Student: An aspartate on one helix of the target, a NIL domain-containing protein, sits against two arginines and a threonine of this antibody Fv.

The target is MENDLVNGIQTNDTQTLRVQLNYPPDRVYQPILAQLVTDYNLVPNIRRADYDERNGGIIYLELSGEQSDLDRALLFLDAMSIEVNALPQAGENWVI

The starting binder is VH: EVQLVESGGGLVQPGGSLRLSCAASGFTILKRTIHWVRQAPGKGLEWVGWILAKFGRTDYADSVKGRFTISADTSKNTAYLQMNSLRAEDTAVYYCARLKTDDNYWGQGTLVTVSS VL: DIQMTQSPSSLSASVGDRVTITCRASQDIKDYLAWYQQKPGKAPKLLIYSADSLESGVPSRFSGSGSGTDFTLTISSLQPEDFATYYCQQSFSLPLTFGQGTKVEIK

Here is the predicted structure of the unmutated complex.
């Protein structure tokens, strides 16, 4: 494998998950998105957010990064009791 | 109340296969992770792997990769650990666990003995 | 993989003693560190999460400290029921890894 091809393929190792995150009420004040950036090296692209102190929060976003980082982030989100739901691919509505 | 119950342990010869079950209640395994952790007699804890069924994601410790497979039957709310090509060093108590940051739930464990 | 190294591997102490167990990670794991207690024949029980947060129902004589690579579990006044093996576990990266364990025996 040549160095230039490896360097050029680095962007091909980046994966994107399109997800809805459902925050339970006791997690709405946690800095989850900041942790995904700082601790998991992910790039979040928020498409919609709907927070309610009584009912928790719902965030629709794309998470981009290496698959290994996405996997450990999925474990983190689940460990924090955040429900993660997959969304359809690009070009479809960002609705439940 | 969250509960996890392992079953399917027993005696098996080297090279054999065995399937463990983890029956869950109090949460839906489709949407949550399940971990398998094992402990050889008199030894420490070793993570075996995990599943997040909704995303079709699994991963395994290097010591079992290619030999063990984790799956789920969401209609029965049950996870499985399929163990193939078993070796003596796979002898352990096998736990399934729900590992949350601030709370954990473990089954009682099921013993797997790999011996001639 | 992130290696977790506990020290000591075993110790003996008297009721009332202060006990300290250390755990070192092979790389920075921030505060993604848990401590477990395990008694013979039982599943592990969570004591400390996020390096220093006490799990509900765990006696206040247990405390955790540290971040990054160096972590400590402290039992301020050892009780007879604290005879057990203690494990640290990192959840920063896959595979999840445990320390080798520290067996605490009461004299």
């Amino acid at each position: 494998m040549e160095n230039d091809l490896v360097n050029g393929i680095q962007t091909n190792d980046t994966q994107t998950l399109r997800v809805q995150l459902n925050y339970p009420p006791d997690r709405v004040y946690q800095p989850i998105l900041a942790q995904l950036v700082t601790d998991y090296n992910l790039v979040p692209n928020i498409r919609r957010a709907d927070y309610d102190e009584r009912n928790g929060g719902i965030i629709y976003l794309e998470l981009s990064g290496e698959q290994s980082d996405l996997d450990r982030a999925l474990l983190f989100l689940d460990a924090m009791s955040i429900e993660v739901n997959a969304l359809p691919q690009a070009g479809e509505n960002w609705v439940i | 109340e969250v509960q996890l119950v392992e079953s399917g342990g027993g005696l098996v010869q080297p090279g054999g296969s065995l399937r463990l079950s983890c029956a869950a209640s109090g949460f839906t395994i489709l949407k949550r992770t399940i971990h398998w952790v094992r402990q050889a007699p008199g030894k420490g804890l070793e993570w075996v792997g995990w599943i997040l069924a909704k995303f079709g994601r699994t991963d395994y410790a290097d010591s079992v990769k290619g030999r063990f497979t984790i799956s789920a039957d969401t209609s029965k709310n049950t996870a499985y650990l399929q163990m193939n090509s078993l070796r003596a060093e796979d002898t352990a108590v096998y736990y399934c666990a729900r590992l949350k940051t601030d709370d954990n739930y473990w089954g009682q464990g099921t013993l797997v003995t790999v011996s001639s | 993989d992130i290696q977790m190294t506990q020290s000591p591997s075993s110790l003996s102490a008297s009721v009332g003693d202060r006990v300290t167990i250390t755990c070192r990670a092979s790389q920075d794991i921030k505060d993604y560190l848990a401590w477990y207690q395990q008694k013979p024949g039982k599943a592990p029980k969570l004591l400390i999460y996020s390096a220093d947060s006490l799990e509900s129902g765990v006696p206040s004589r247990f405390s955790g400290s540290g971040s990054g690579t160096d972590f400590t579990l402290t039992i301020s006044s050892l009780q007879p029921e604290d005879f057990a093996t203690y494990y640290c576990q990192q959840s920063f990266s896959l595979p999840l890894t445990f320390g080798q364990g520290t067996k605490v025996e009461i004299k």

Tutor: That is D78. Every structure and outcome here is a computational prediction about the interface, not a measurement. Numbering runs sequentially along each chain. Binder residues are marked heavy or light, and the rest are the target's. The parent is the best design so far.

Student: Does the mutant with heavy R57I, light Y32K and light F92R show enhanced affinity over the parent?

Tutor: No, predicted affinity is greatly diminished. Heavy R57 loses its salt bridge to D71. Light Y32, in CDR-L1, hydrogen-bonds to Q35 and D39 and lies against Y40 and F76, whereas lysine only grazes that patch. Light R92 also brings positive charge near R72.

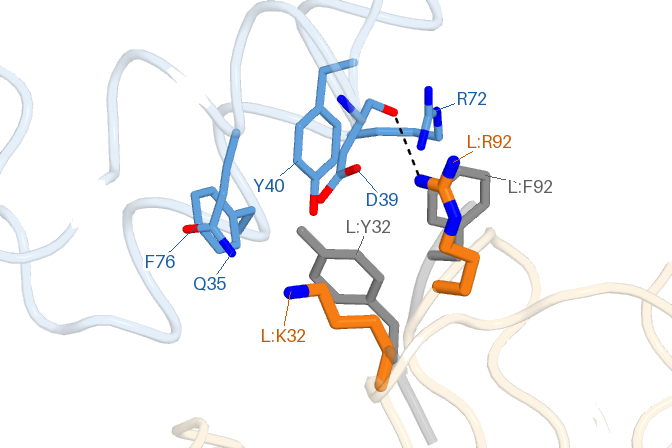
Light Y32K and F92R near D39, R72 and F76, with old side chains gray, new ones orange and target residues blue. Each close-up shows one of several predicted models, with close polar atoms joined by dashes; the description keeps to bonds found in a majority of the models.

Student: Before I order heavy K100H with light Y32I and F92V, do they hurt binding?

Tutor: Yes, modelled binding suffers badly. Both smaller light-chain residues give up contact with D39. Heavy H100 trades a hydrogen bond to S81 for one to the D78 backbone, and heavy R98 loses its bridge to D78.

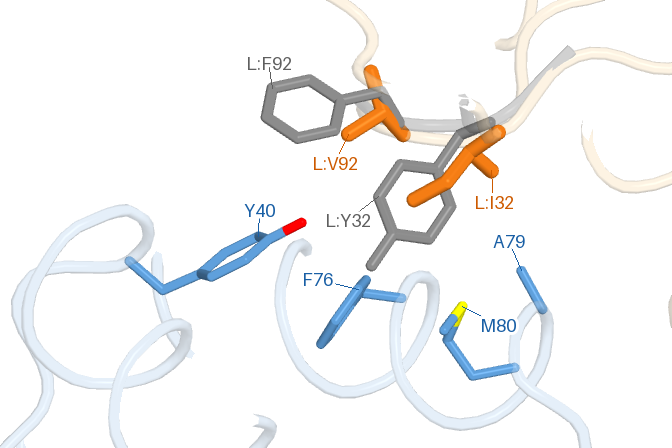
Light Y32I and F92V near Y40 and F76, with the parent overlaid on the new pose.

Student: Do heavy R57K, heavy T101M and light L94K sacrifice binding strength?

Tutor: Yes, predicted strength drops. Heavy K57 still pairs with D71, and heavy M101 keeps the backbone bond to A79. Light K94 gains a bridge to D71 but abandons leucine's packing against L75, which may be the cost.

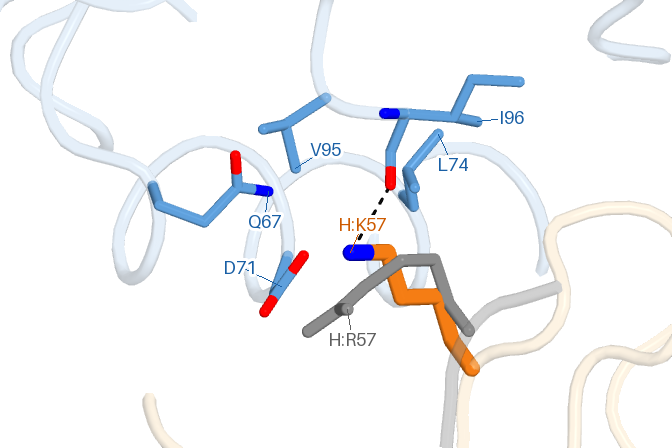
Heavy R57K near Q67, D71 and L74.

Student: Are heavy L52M, R57G and D102G harmful or helpful?

Tutor: Very harmful, the predictions suggest. Glycine has no side chain, so the bridges from heavy R57 to D71 and heavy D102 to R27 vanish. Heavy M52 shifts its packing from L74 to D78, and light K30 lets go of D39.

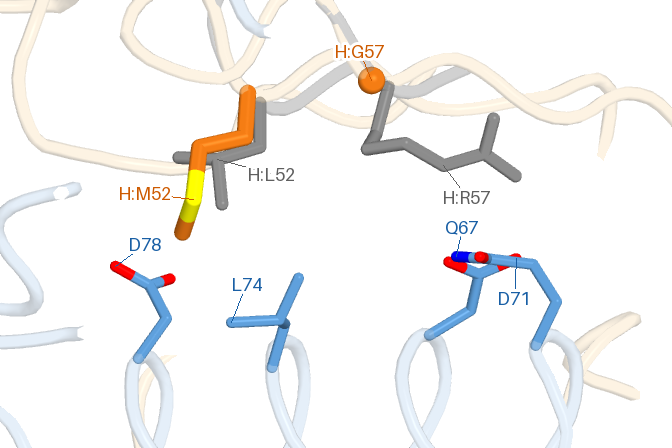
Heavy L52M and R57G near D71, L74 and D78.

Student: Should heavy D102E with light S93L and L94K go into affinity maturation?

Tutor: No, they are predicted to undermine binding. Heavy E102 keeps the R27 bridge but approaches D26, a like charge. Light L93 only brushes R72, as serine does. Light K94 reaches D71 and R72, again leaving L75.

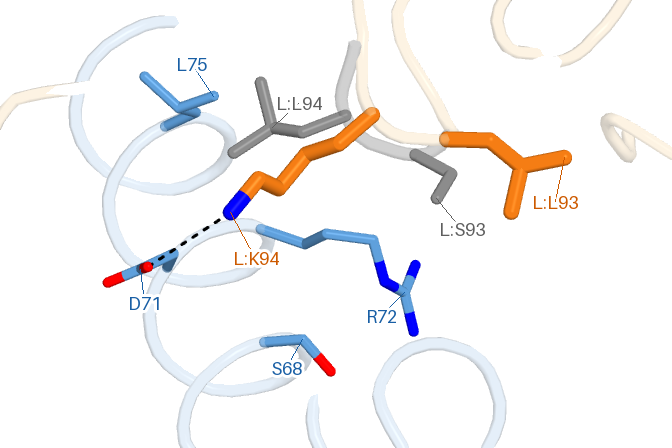
Light L94K and S93L near D71, R72 and L75.

Student: Could you check whether heavy W50M, heavy R98K and light Y32L give the target a stronger partner?

Tutor: A far weaker one is predicted, with no reliable placement. In the parent, heavy W50 rests on D71, heavy R98 pairs with D78 and light Y32 bonds to Q35 and D39. Which change matters most is unclear.

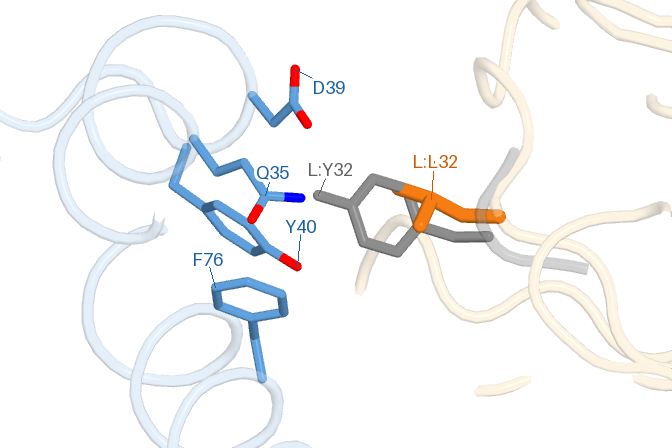
Light Y32L, overlaid on the parent's pose, near Q35, D39 and F76.

Student: Do heavy T33Y, light K30Y and light L94I enhance affinity?

Tutor: No, computed affinity falls sharply, and the binding geometry is uncertain. Heavy T33 fits against L75 and hydrogen-bonds to D78, so tyrosine may crowd it. Light Y30 cannot replace lysine's charge beside D39.

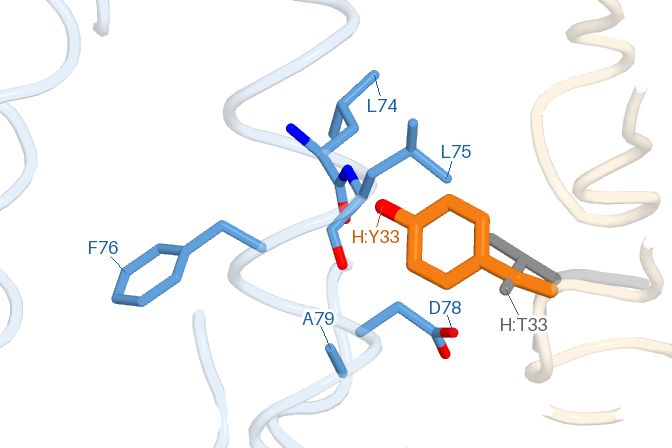
Heavy T33Y, overlaid on the parent's pose, near L75 and D78.

Student: Before I order heavy R32L, heavy D102Q and light L94W, do they hurt binding?

Tutor: Yes, severely in the model. The neutral heavy-chain replacements lose their bridges to D78 and R27, and those from heavy K31 and R98 go too. Despite its bulk, light W94 merely skims L75.

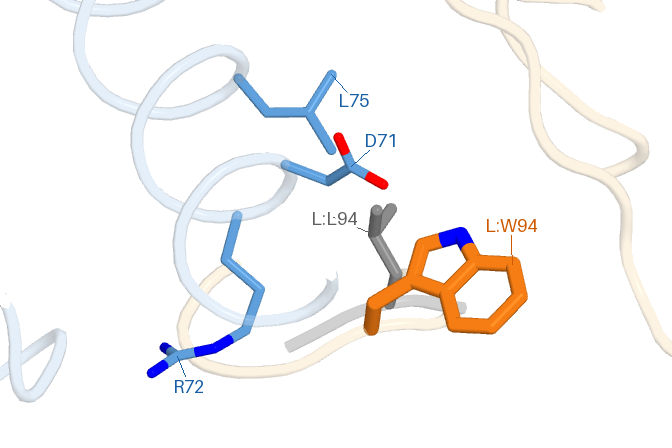
Light L94W near D71, R72 and L75.

Student: Do heavy R32L, light K30Y and light Y32T sacrifice strength?

Tutor: Yes, a large loss is predicted, and no dependable structure emerges. The swaps remove charges facing D78 and D39, plus the ring against Y40 and F76, plausibly loosening both chains' hold.

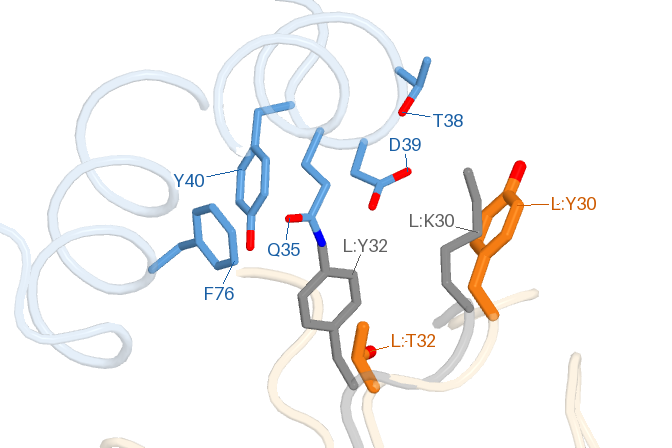
Light Y32T and K30Y, overlaid on the parent's pose, near D39, Y40 and F76.

Student: Are heavy T33R, heavy T101W and light Y32E harmful or helpful?

Tutor: Very harmful, by prediction, though the new contacts are uncertain. Bulky residues replace threonines lying close to D78 and A79, and light E32 could repel D39.

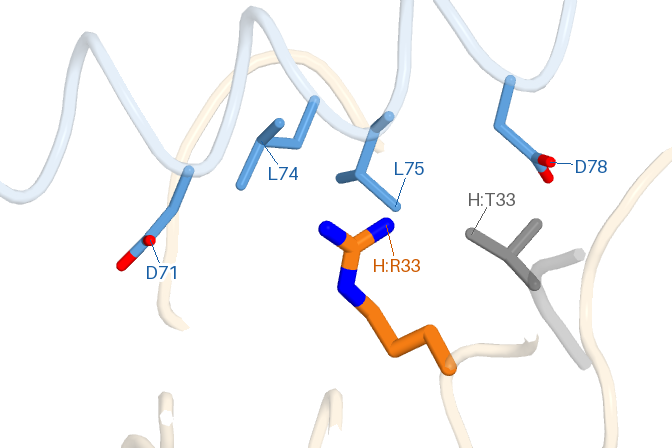
Heavy T33R near D71, L75 and D78.

Student: Should light K30S, Y32P and L94K go into maturation?

Tutor: No, expected binding is far weaker, and the complex cannot be modelled reliably. Two side chains that bond to D39 disappear, along with a leucine covering L75. Proline might also distort CDR-L1.

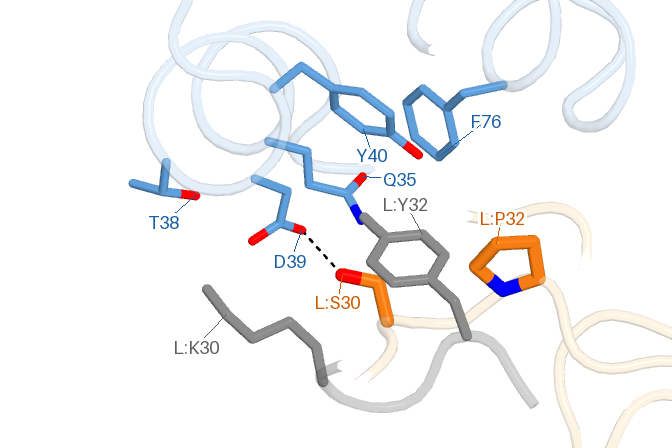
Light Y32P and K30S near Q35, D39 and Y40.

Student: Could you check whether light K30R, L94I and L96Y make a stronger partner?

Tutor: Yes, a stronger one is predicted, and this mutant becomes the parent. Light R30 keeps the D39 bridge and adds a hydrogen bond to the T38 backbone. In CDR-L3, light I94 packs against R72 as well as D71 and L75, while light Y96 reaches L75 where leucine makes no lasting contact. Extending contacts while keeping the old ones probably helps, though no single swap can be credited.

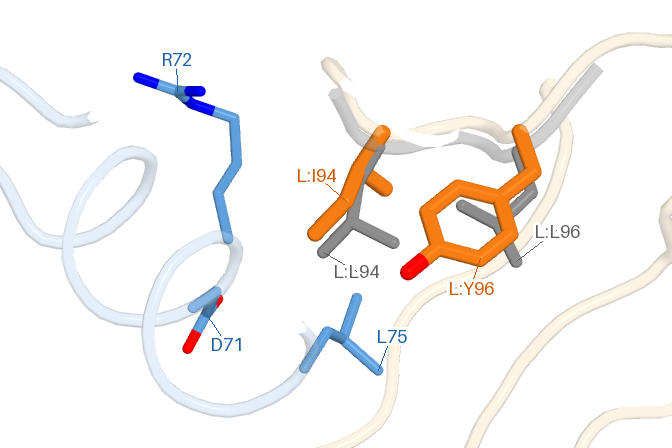
Light L94I and L96Y near D71, R72 and L75.

Student: Do heavy T33Y, heavy T101L and light Y96V enhance affinity over this parent?

Tutor: No, predicted affinity is much diminished. Light V96 hardly reaches L75. Heavy Y33 gains L74 but loses the side-chain bond to D78, and may displace heavy W50 and L52, which lose their packing. Heavy L101 retains the backbone bond to A79.

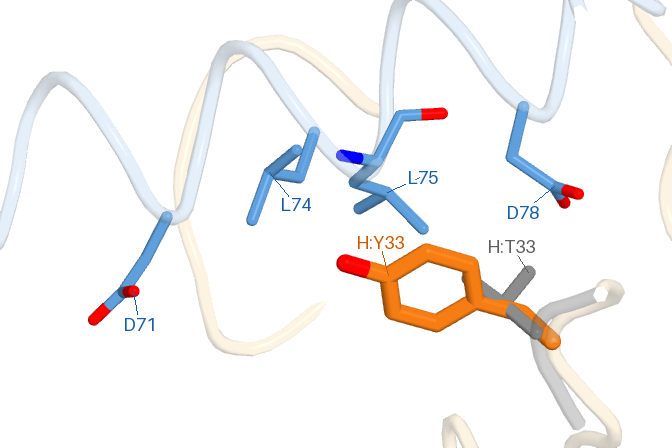
Heavy T33Y near L74, L75 and D78.

Student: Before I order heavy R57N, heavy D102E and light Y32F, do they hurt binding?

Tutor: Yes, modelled binding suffers. Light F32 still lies against Y40 and F76, but lacks the hydroxyl for Q35 and D39. Heavy N57 reduces the D71 salt bridge to a hydrogen bond, while heavy E102 still pairs with R27.

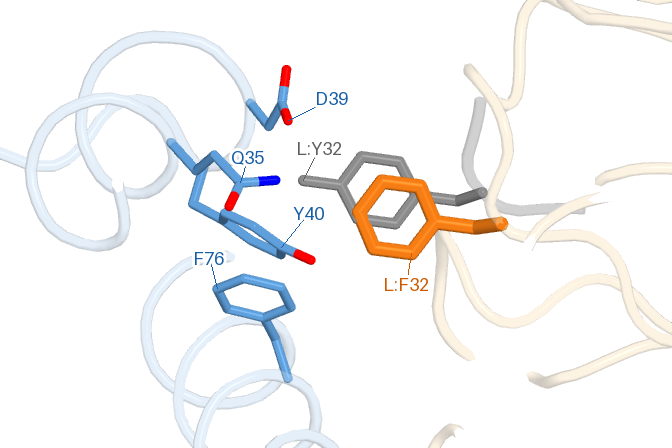
Light Y32F near Q35, D39, Y40 and F76.

Student: Do heavy A53K, heavy K54S and light D31T sacrifice strength?

Tutor: No, predicted strength improves, and all three carry forward into the parent. None of the new residues steadily touches the target. Heavy S54 gives up lysine's hydrogen bond to N85, but heavy K31 now makes one and packs against E83, and heavy R57 reaches Q67. The benefit may be indirect; the contacts don't fully explain it.

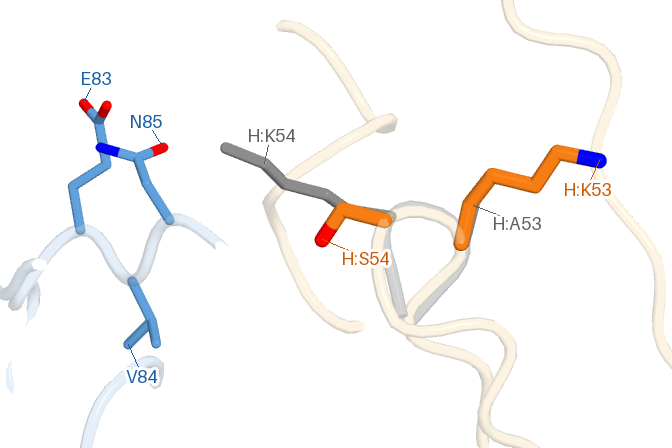
Heavy K54S and A53K near E83, V84 and N85.

Student: Are heavy T33R, W50R and R98K harmful or helpful?

Tutor: Very harmful in the predictions, which settle on no trustworthy arrangement. Arginines might seem suited to D71 and D78, but they replace a compact threonine and a tryptophan that both cover L75. Charge probably cannot substitute for that fit.

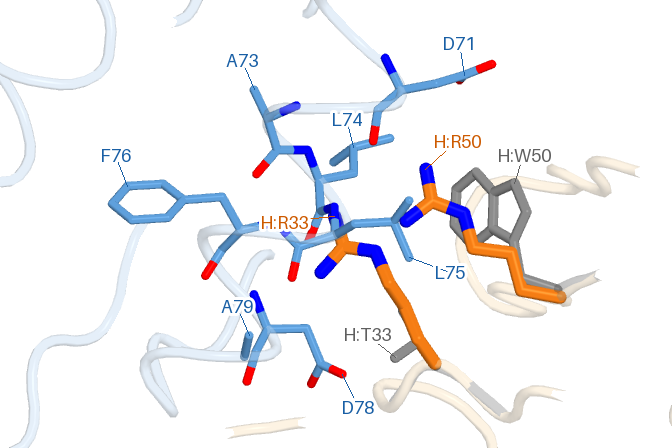
Heavy T33R and W50R, overlaid on the parent's pose, near D71, L75 and D78.

Student: Should heavy T33V, F55L and T101V go into maturation?

Tutor: They are optional: predicted binding is about the same, so the parent stays. The valines lack threonine's hydroxyl but keep its packing and the backbone bonds to D78 and A79, suggesting that shape matters more here. Heavy L55 loses V19 but still covers L74, V84 and A86.

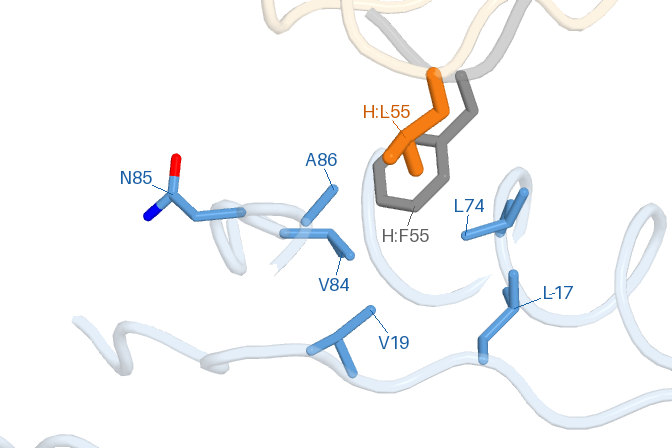
Heavy F55L near V19, L74, V84 and A86.

Student: Could you check whether heavy R32H, heavy W50K and light F92V make a stronger partner?

Tutor: A much weaker one is predicted, with its position unresolved. Heavy R32 only grazes the target in this parent, so the likelier cause is losing the rings of heavy W50, against D71 and L75, and light F92, against D39.

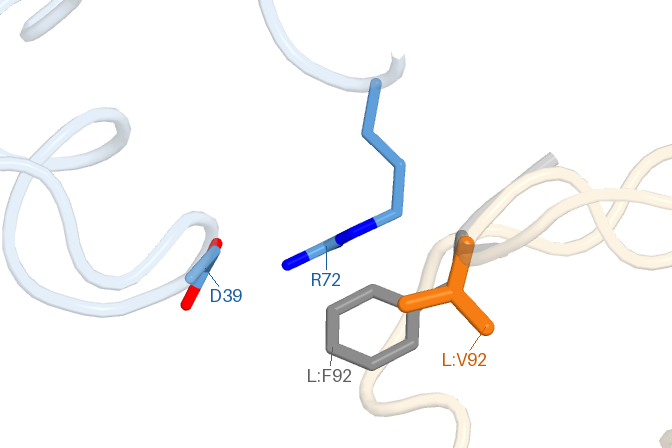
Light F92V, overlaid on the parent's pose, near D39 and R72.

Student: Which design comes out best overall?

Tutor: The one carrying heavy A53K and K54S with light K30R, D31T, L94I and L96Y. Its predicted binding is far better than the starting design's, and its interface is modelled with confidence.

Its sequence is VH: EVQLVESGGGLVQPGGSLRLSCAASGFTILKRTIHWVRQAPGKGLEWVGWILKSFGRTDYADSVKGRFTISADTSKNTAYLQMNSLRAEDTAVYYCARLKTDDNYWGQGTLVTVSS VL: DIQMTQSPSSLSASVGDRVTITCRASQDIRTYLAWYQQKPGKAPKLLIYSADSLESGVPSRFSGSGSGTDFTLTISSLQPEDFATYYCQQSFSIPYTFGQGTKVEIK

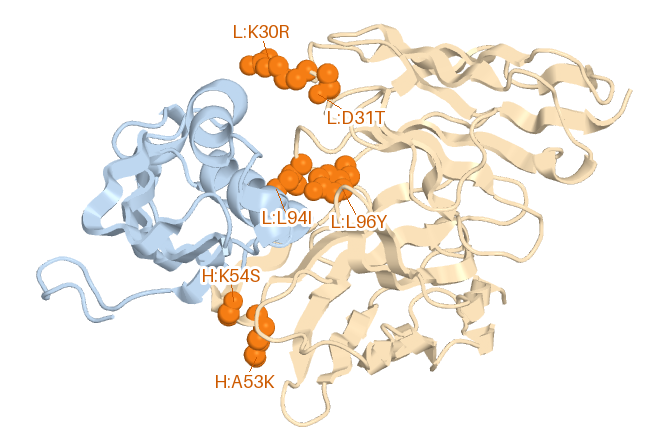
The final complex, with the target pale blue, the binder pale orange and side chains changed from the start as orange spheres.

Student: What does this target want from a binder?

Tutor: The predictions favor matched charges around a hydrophobic centre, although the swaps come in groups, so each preference is an inference. Positive side chains meet the target's acids: heavy R98 at D78, heavy R57 at D71, heavy K31 at E83 and light R30 at D39. Acidic heavy D102 answers R27.

In the centre, they favor heavy W50, light I94 and light Y96 around L75, with heavy L52 and either phenylalanine or leucine at heavy 55 over L74. Heavy 33 and 101 suit threonine or valine, small branched residues where the backbone bonds to the target. Light 32 suits tyrosine, which supplies both a ring and a hydroxyl; every mutant replacing it fares worse.

The predictions argue against bulk at heavy 33, lysine or tryptophan at light 94, removing the rings at heavy 50 and light 92, and stripping away the salt bridges.